The surface covered by this antibody Fv lay on the PTS glucose transporter subunit IIA from Erysipelotrichales. It combined a hydrophobic patch of leucine, phenylalanine and proline side chains with an accessible strand edge and several polar, charged loops. Every structure and outcome described here was computed, and none came from a binding experiment.

Target sequence: MFKFLKNKSKKKILAPSEGYLMDLKSSKDELFSQKTLGDGFYIKMSDDKVYSPINGVVVSVFPTNHAFCIKGHNGEEIMVHIGVDTNLLNNGVIESKFKKGDEISEGDLLAEINLEEFKRLRIDAEVYVFILNNLEIDKDYRNDKSYVYDGDCILEMKE

Starting design: VH: QVHLQQSGAELMKPGASVKISCKASGYTFTDHLMEWVKQRPGHGLEWIGDIYPGNGKTNYNENFKGKATFTADSSSNTAYMQLSSLTSEDSAVYYCARSARSSDYVFLYWGQGTLVTVSA VL: DIVMTQSPSSLTVTAGEKVTMSCKSSQSDDENYSYSNLLTWYQQIPGQPPKLLIYWASIRYSGVPDRFTGSGSGTDFTLTINSVQAEDLAVYYCQNYYDGTVTFGAGTKLELK

Structure prediction before any mutation:
Amino acid sequence: MFKFLKNKSKKKILAPSEGYLMDLKSSKDELFSQKTLGDGFYIKMSDDKVYSPINGVVVSVFPTNHAFCIKGHNGEEIMVHIGVDTNLLNNGVIESKFKKGDEISEGDLLAEINLEEFKRLRIDAEVYVFILNNLEIDKDYRNDKSYVYDGDCILEMKE
Amino acid sequence: QVHLQQSGAELMKPGASVKISCKASGYTFTDHLMEWVKQRPGHGLEWIGDIYPGNGKTNYNENFKGKATFTADSSSNTAYMQLSSLTSEDSAVYYCARSARSSDYVFLYWGQGTLVTVSA
Amino acid sequence: DIVMTQSPSSLTVTAGEKVTMSCKSSQSDDENYSYSNLLTWYQQIPGQPPKLLIYWASIRYSGVPDRFTGSGSGTDFTLTINSVQAEDLAVYYCQNYYDGTVTFGAGTKLELK
Repeated sequence: MFKFLKNKSKKKILAPSEGYLMDLKSSKDELFSQKTLGDGFYIKMSDDKVYSPINGVVVSVFPTNHAFCIKGHNGEEIMVHIGVDTNLLNNGVIESKFKKGDEISEGDLLAEINLEEFKRLRIDAEVYVFILNNLEIDKDYRNDKSYVYDGDCILEMKE
Repeated sequence: QVHLQQSGAELMKPGASVKISCKASGYTFTDHLMEWVKQRPGHGLEWIGDIYPGNGKTNYNENFKGKATFTADSSSNTAYMQLSSLTSEDSAVYYCARSARSSDYVFLYWGQGTLVTVSA
Repeated sequence: DIVMTQSPSSLTVTAGEKVTMSCKSSQSDDENYSYSNLLTWYQQIPGQPPKLLIYWASIRYSGVPDRFTGSGSGTDFTLTINSVQAEDLAVYYCQNYYDGTVTFGAGTKLELK
């Protein structure tokens, strides 16, 4: 009963990391700042851990673990993208236990980054969340505060 | 505004070498891979390889190892490709193209092309 | 070596018609990674360099008209133009990326009657 009611009302997109919440327009990546992937946000990470922003299924994993597409149980299709300058990444810099087809719950540890390698490669520790499937936003908390903790609700999507 | 300006057409003899330039503007030259692509009539597009101007690291298509050599000059924002031991098979239009930062090998901006003609 | 097979090699259609062209990759996903997401479509208008149309199989680049749609997964990909216009006269190339290597298809030439 309780899970049924929570799941039916939950189209929340949570912060995947602790850090400073940023507008996509500020991104150094032209494809991200132009929103060609869709609306969303990014976080200048204060920690080395990336958590899932939604409940769903991992539907794709990009080589080096720098991006994950997650299909939510309520129809959300999102991408979690770790870092800019992903051409510089080697295997082992971003580690994840998740593979295509895995179930994932909000707040699960999706990935861990090697901050020393990011610094050595001059890659900013940033995590992006894109809404890929043109869902309309019901409630928008992106302007409520500039610093967020993992699990803070950033967006609520319309059904 | 991102722009890639390539050097002009070259008429070359077999056995010679040629060096093609690609001058970049409108972005930070050292932040992006510079790609090189060959196009012969009837053969479509062939990826030659790339250079990361930030550290000089190169990657070559196996088919072009020994044929193509990439360099970059960060003081002039210019990438170069040298083709050695030219044959008629090297007659083509050659493009430079700049990759996106985070989209693996998505070529966002292309130079106008440089025609190389190898004839006796 | 990866092979990208495009079909047909050429099409002749009337303006306003729907066009579909195919790109097949010899490389599929593996247990760890979804390489099928790394497919790109380019348009090359005669006398011009290629232009980015679609990346990551289905994402339209900025400024690309919505009549262009990329779809597919695994090894089979499709570019669709819902209502062909005169300015769409071009050669269309698919491209994949696998393990540091970029491979193009041979292209599909679109001609208008």

Residues are numbered sequentially along each chain, without an antibody numbering scheme. At the start, CDR-H3 contacted the target from Asp29 to Phe32 and from Val84 to Thr86. CDR-L1 lay along target Ser60 to Pro63 and reached Lys100, while CDR-L2 and its neighbouring framework covered target Leu31, Leu37 and Phe62. Each mutant was made from, and compared with, the best design so far, called the incumbent.

Changing heavy-chain Asp31 to Asn, in CDR-H1, gave a predicted loss. Both side chains only grazed target Asp85. Removing a negative charge near another might have seemed helpful, and the contacts offered no explanation for the result.

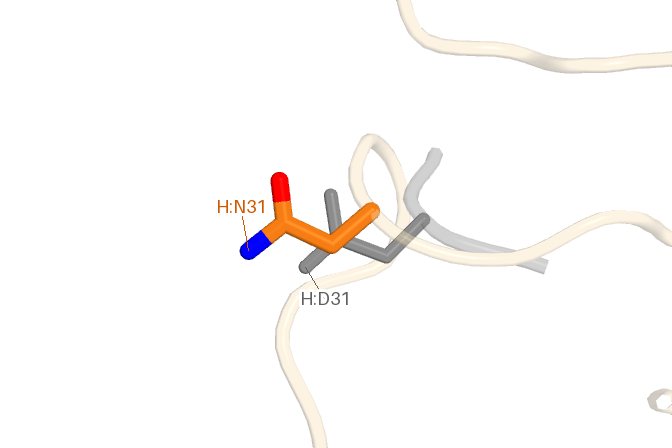
Heavy-chain Asp31 to Asn, with the old side chain gray and the new one orange; target residues, blue in the close-ups, were too distant to be drawn here. Throughout, dashed lines are the polar contacts of just the one model drawn; some don't hold up in repeat predictions, and the text doesn't count them.

The mutant with heavy-chain Leu108 changed to Phe was a poorer predicted binder. Either residue at this CDR-H3 position rested against target Leu31, so the ring found no additional partner. Elsewhere the loop gained hydrogen bonds to target Val84, Thr86 and Asn87, while heavy-chain Arg101 lost its backbone bond to target Asp85. The larger side chain may have shifted the loop unfavourably despite the new bonds.

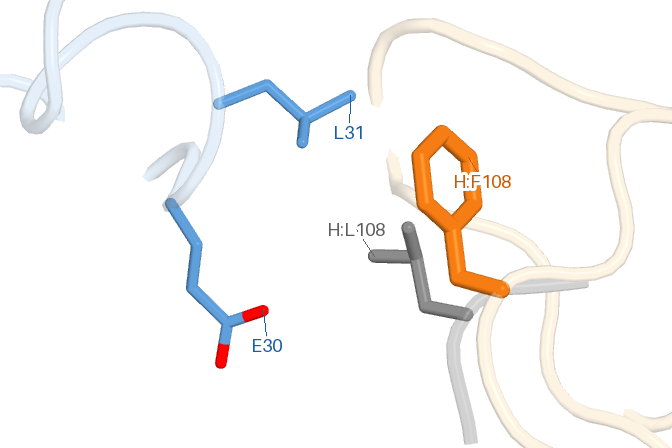
Heavy-chain Leu108 to Phe, with target Glu30 and Leu31.

Light-chain Ser34 to Trp was predicted to weaken binding greatly. In CDR-L1, the serine had fitted against target Ser60 and hydrogen-bonded to the backbone of target Val61 through both its own backbone and its hydroxyl. With tryptophan, the antibody could no longer be placed reliably on the target. Such a close approach to a strand probably left little room for an indole ring.

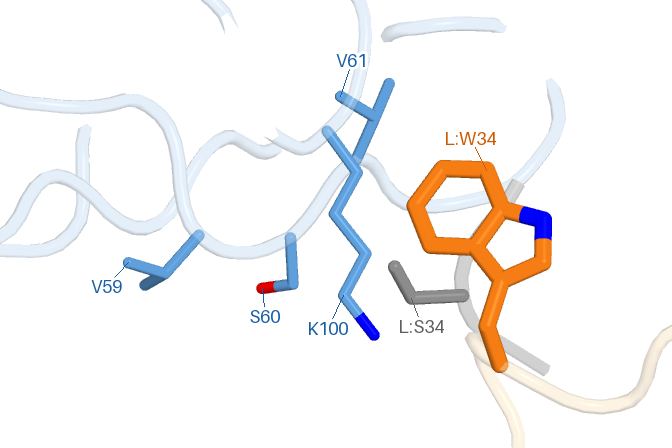
Light-chain Ser34 to Trp, overlaid on the incumbent's pose, with target Val59, Ser60, Val61 and Lys100.

A change of light-chain Asp29 to Ser produced a large predicted loss. This CDR-L1 aspartate had formed a salt bridge with target Lys100, which a short, neutral serine could not reproduce. The mutant had no dependable binding arrangement, suggesting that the charge pair had helped to position the loop.

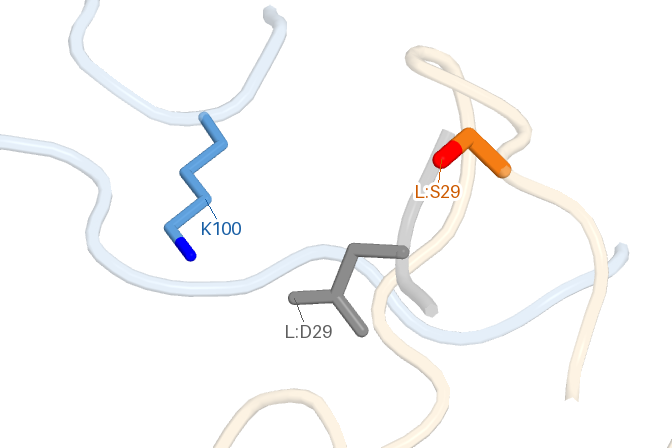
Light-chain Asp29 to Ser, overlaid on the incumbent's pose, with target Lys100.

Heavy-chain Ser103 to Ala brought a large predicted gain, and this mutant became the incumbent. The position, in CDR-H3, made only marginal contact with target Leu31 before and after. Its neighbours changed more: heavy-chain Asp104 now pressed against target Asn87 and hydrogen-bonded to its backbone, while heavy-chain Ser102 gave up a bond to target His81. The benefit was probably indirect, with removal of the hydroxyl letting the loop settle differently.

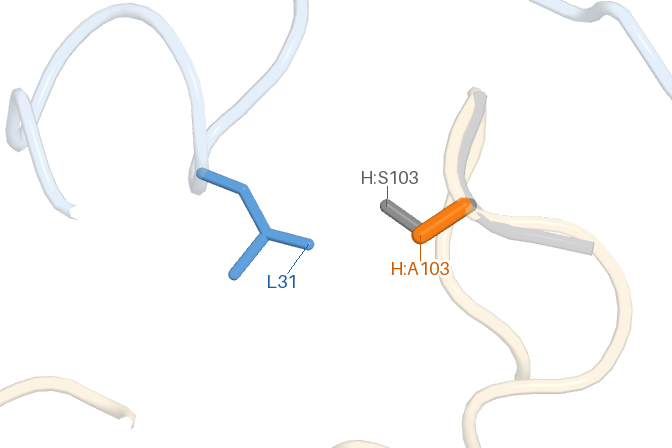
Heavy-chain Ser103 to Ala, with target Leu31.

With heavy-chain Tyr52 changed to Phe, Ser102 to Asp and Tyr109 to Ser together, predicted binding was sharply reduced. Phe52 retained the contact with target Leu88, and Ser109 lost the tyrosine's faint contact with target Glu30. In CDR-H3, Ser102 had hydrogen-bonded to target Asp29, whereas Asp102 put a negative charge beside that carboxylate. Heavy-chain Asp104 also lost its bonds to target Thr86 and Asn87. Charge repulsion was a plausible cause, though the changes were not tested separately.

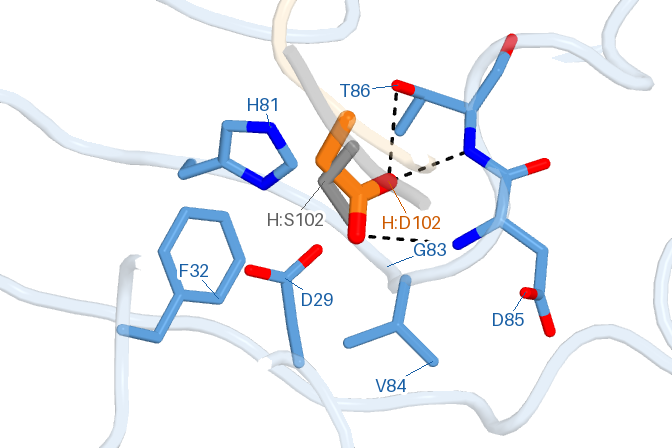
Heavy-chain Ser102 to Asp, with target residues including Asp29, Phe32, His81 and Thr86.

Light-chain Tyr55 to Ile left predicted binding essentially unchanged, and the incumbent was kept. This framework tyrosine had lain against target Leu31, Thr36 and Leu37 and hydrogen-bonded to Thr36. Isoleucine scarcely reached any of them. A residue can look well engaged and still contribute little overall, perhaps in this case because the hydroxyl could bond to water about as well.

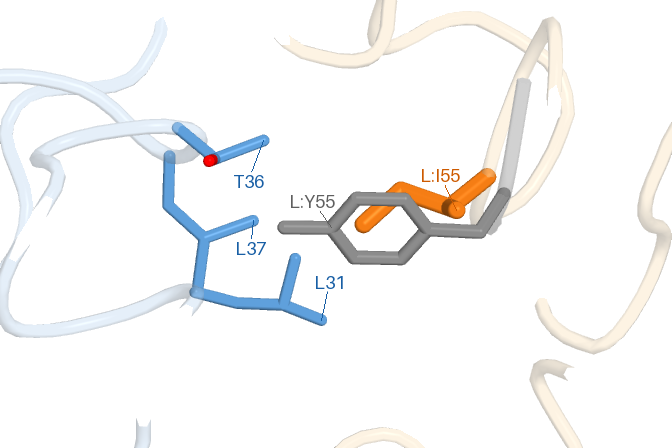
Light-chain Tyr55 to Ile, with target Leu31, Thr36 and Leu37.

Changing light-chain Tyr33 to Ser was predicted to weaken binding. The CDR-L1 ring had spread across target Val61, Phe62 and Pro63, whereas serine only brushed Val61. The adjacent light-chain Ser34 also lost its side-chain hydrogen bond to the target backbone. This tyrosine therefore appeared both to cover hydrophobic surface and to steady its neighbour.

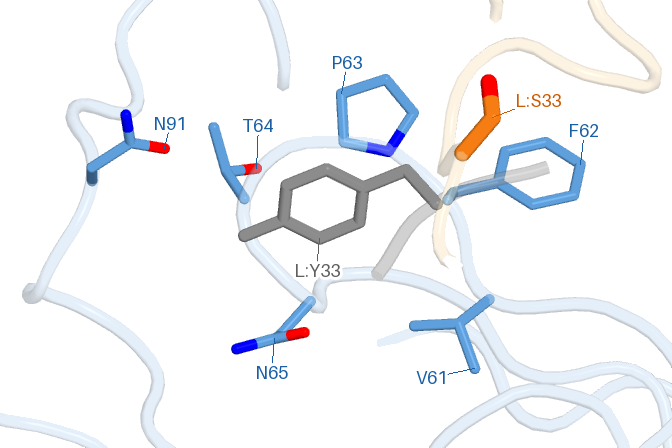
Light-chain Tyr33 to Ser, with target Val61 to Asn65 and Asn91.

Heavy-chain Asp104 to Pro made a better predicted binder, which took over as the incumbent with Ala103 retained. Proline gave up the aspartate's hydrogen bonds to target Thr86 and Asn87 but stayed against Asn87. Nearby, heavy-chain Ala100 gained contact with target Leu31 and heavy-chain Ser102 paired its backbone with that of target Val84, although heavy-chain Arg101 lost its backbone bond to target Asp85. Proline restricts backbone motion, so it may have held CDR-H3 in a suitable shape.

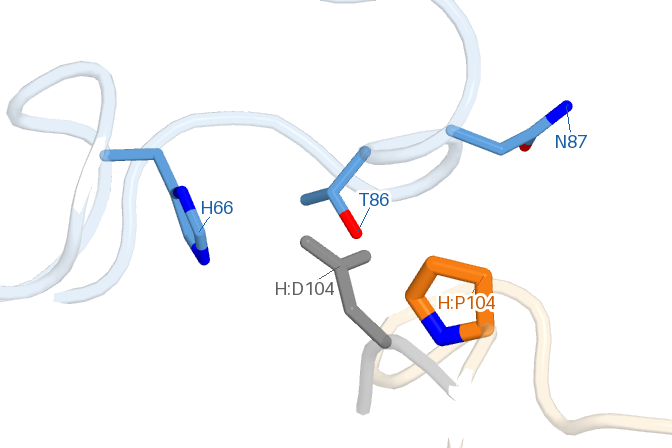
Heavy-chain Asp104 to Pro, with target His66, Thr86 and Asn87.

A mutant combining heavy-chain Arg101 to Thr, heavy-chain Ala103 to His and light-chain Tyr33 to Thr showed a large predicted loss. Its placement on the target was too uncertain for new contacts to be read. It lacked the arginine that had formed a salt bridge with target Asp85 and the ring that had covered target Val61 to Pro63, and it added bulk where alanine had been favoured. Any of these could have contributed.

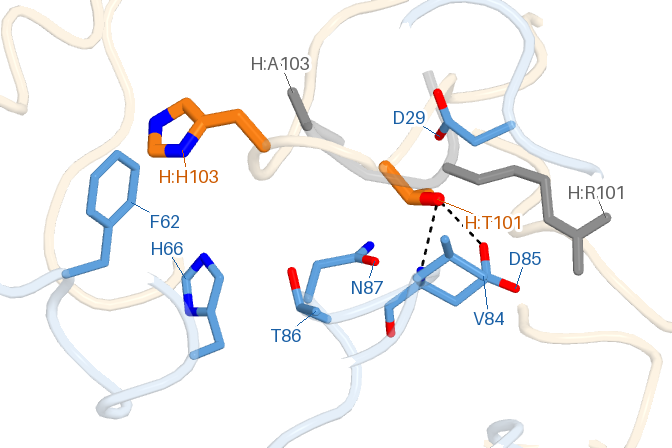
Heavy-chain Arg101 to Thr and Ala103 to His, with target residues including Asp29, Phe62 and Val84 to Asn87.

When heavy-chain Tyr105 to Arg was combined with light-chain Tyr35 to Trp and light-chain Ala57 to Leu, predicted binding was improved, and all three changes passed into the incumbent. Neither Arg105 in CDR-H3 nor Leu57 in CDR-L2 made lasting contact with the target. Trp35 in CDR-L1 lay on target Pro63 as the tyrosine had, offering a broader aromatic face to the proline ring. Light-chain Tyr33 gained a hydrogen bond to target Asn91 and light-chain Trp56 reached target His81, while light-chain bonds to target Ser60 and Gln34 disappeared. The tryptophan was the most direct candidate, but the gain could be assigned only to the set.

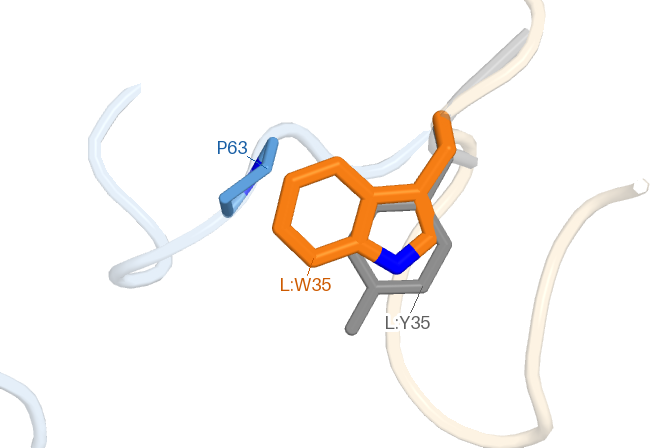
Light-chain Tyr35 to Trp, with target Pro63.

Light-chain Ser34 to Asp resulted in a predicted loss. Aspartate preserved the hydrogen bonds to target Val61 but leaned on target Lys100 instead of Ser60. The salt bridge from light-chain Asp29 to that lysine vanished, as did the contact of light-chain Tyr33 with target Val61. The added carboxylate may have disturbed an existing charge pair without replacing it.

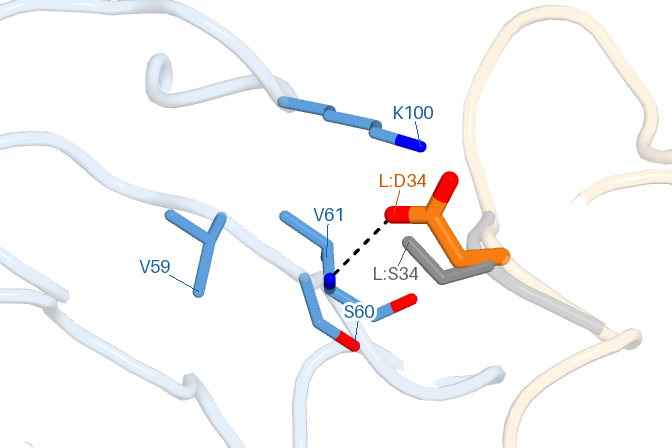
Light-chain Ser34 to Asp, with target Val59, Ser60, Val61 and Lys100.

Together, heavy-chain Ser102 to Ile, light-chain Tyr33 to Gly and light-chain Tyr61 to His made a much poorer predicted binder. Ile102 touched more hydrophobic surface, including target Leu31 and Val84, but had no hydroxyl for target Asp29. Gly33 gave up all of the tyrosine's contacts, and His61 in CDR-L2 only skimmed target Leu31, where its predecessor had sat firmly. Heavy-chain Leu33 and Tyr52 also lost their contacts around target Asn87 and Leu88. With so much altered, no single cause could be identified.

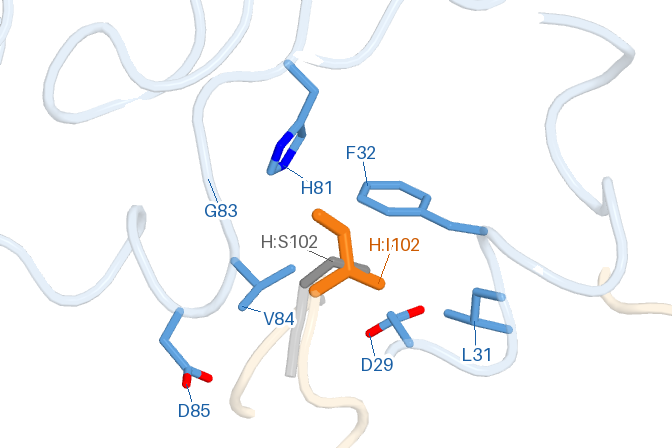
Heavy-chain Ser102 to Ile, with target residues including Asp29, Leu31, Phe32, His81 and Val84.

The light-chain changes Tyr33 to Trp, Ser34 to Arg and Tyr55 to Val were jointly predicted to weaken binding severely. No trustworthy arrangement of the complex emerged. Since position 55 had tolerated isoleucine, suspicion fell more on the enlarged CDR-L1 residues beside target Ser60 to Pro63. Arg34 would have brought both bulk and a positive charge near target Lys100, although its role remained an inference.

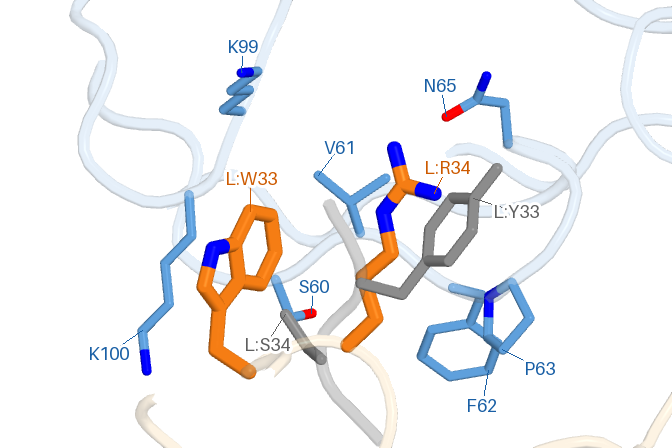
Light-chain Tyr33 to Trp and Ser34 to Arg, overlaid on the incumbent's pose, with target residues including Ser60 to Pro63, Lys99 and Lys100.

For heavy-chain Leu33 to Arg, combined with light-chain Ser34 to Asp and light-chain Leu38 to Tyr, the result was a large predicted loss. In CDR-H1, Arg33 lost the leucine's contact with target Asn87 and hardly met target Leu88. Asp34 this time formed a salt bridge with target Lys100 and a hydrogen bond to target Ser60, and Tyr38 stayed on target Phe62 and Pro63. Heavy-chain Tyr52, Ala100 and Arg101 all lost contacts, however, so disruption on the heavy-chain side may have outweighed the new polar bonds.

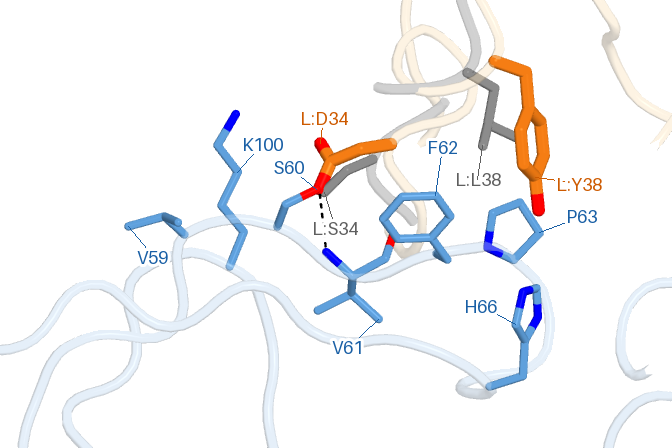
Light-chain Ser34 to Asp and Leu38 to Tyr, with target Val59 to Pro63, His66 and Lys100.

After a change of heavy-chain Arg101 to Asn, predicted binding was reduced. The arginine had stretched along target Lys28 and Val84 and formed a salt bridge with target Asp85. Asparagine kept the backbone pairing with target Thr86 and touched target Asn87, but offered Asp85 only a neutral hydrogen bond. Arginine's reach and charge seemed to be worth more than any repulsion from the nearby lysine.

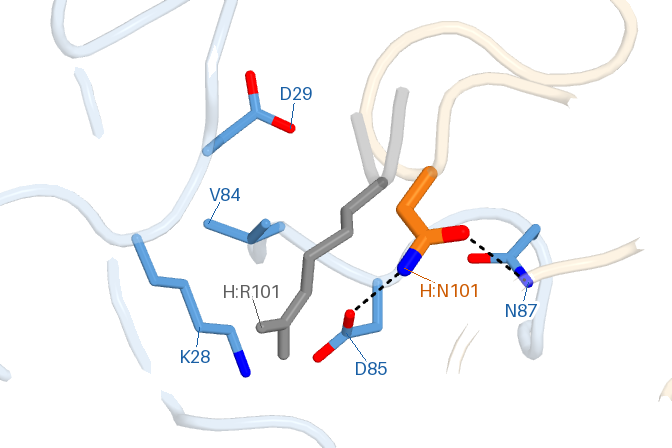
Heavy-chain Arg101 to Asn, with target Lys28, Asp29, Val84, Asp85 and Asn87.

The best design overall carried heavy-chain Ser103 to Ala, Asp104 to Pro and Tyr105 to Arg, with light-chain Tyr35 to Trp and Ala57 to Leu. It was a far better predicted binder than the starting design, and its interface was modelled with confidence.

Final design: VH: QVHLQQSGAELMKPGASVKISCKASGYTFTDHLMEWVKQRPGHGLEWIGDIYPGNGKTNYNENFKGKATFTADSSSNTAYMQLSSLTSEDSAVYYCARSARSAPRVFLYWGQGTLVTVSA VL: DIVMTQSPSSLTVTAGEKVTMSCKSSQSDDENYSWSNLLTWYQQIPGQPPKLLIYWLSIRYSGVPDRFTGSGSGTDFTLTINSVQAEDLAVYYCQNYYDGTVTFGAGTKLELK

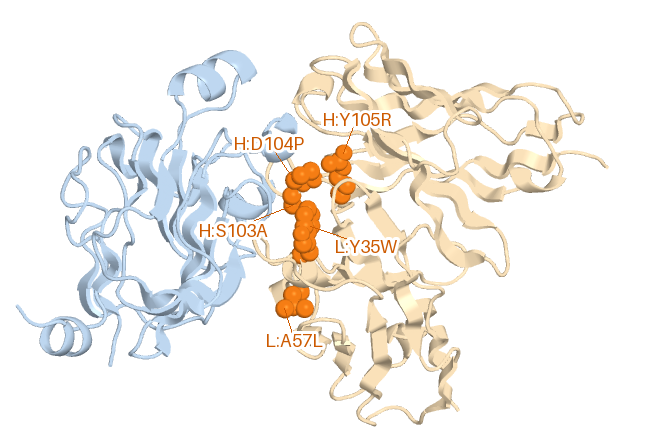
The whole final complex, with the target pale blue, the binder pale orange and the side chains that differ from the start as orange spheres.

On the heavy-chain side, the predictions favoured a CDR-H3 that paired with the target backbone around Val84 to Thr86 and complemented the nearby acids. That meant a long, positive side chain at position 101 for target Asp85 and, on less direct evidence, a small hydroxyl at 102 for target Asp29. Alanine at 103 and proline at 104 were preferred to the original polar residues, probably for their effect on loop shape.

On the light-chain side, they favoured an acid at position 29 for target Lys100, a small serine at 34 against the backbone of target Val61, and aromatic rings at 33 and 35 around target Pro63. Position 55 was more forgiving. The changes to avoid, according to the predictions, were adding bulk or charge at light-chain 34, removing the charge at light-chain 29 or heavy-chain 101, shrinking light-chain 33, enlarging heavy-chain 108 and, probably, placing an acid beside target Asp29.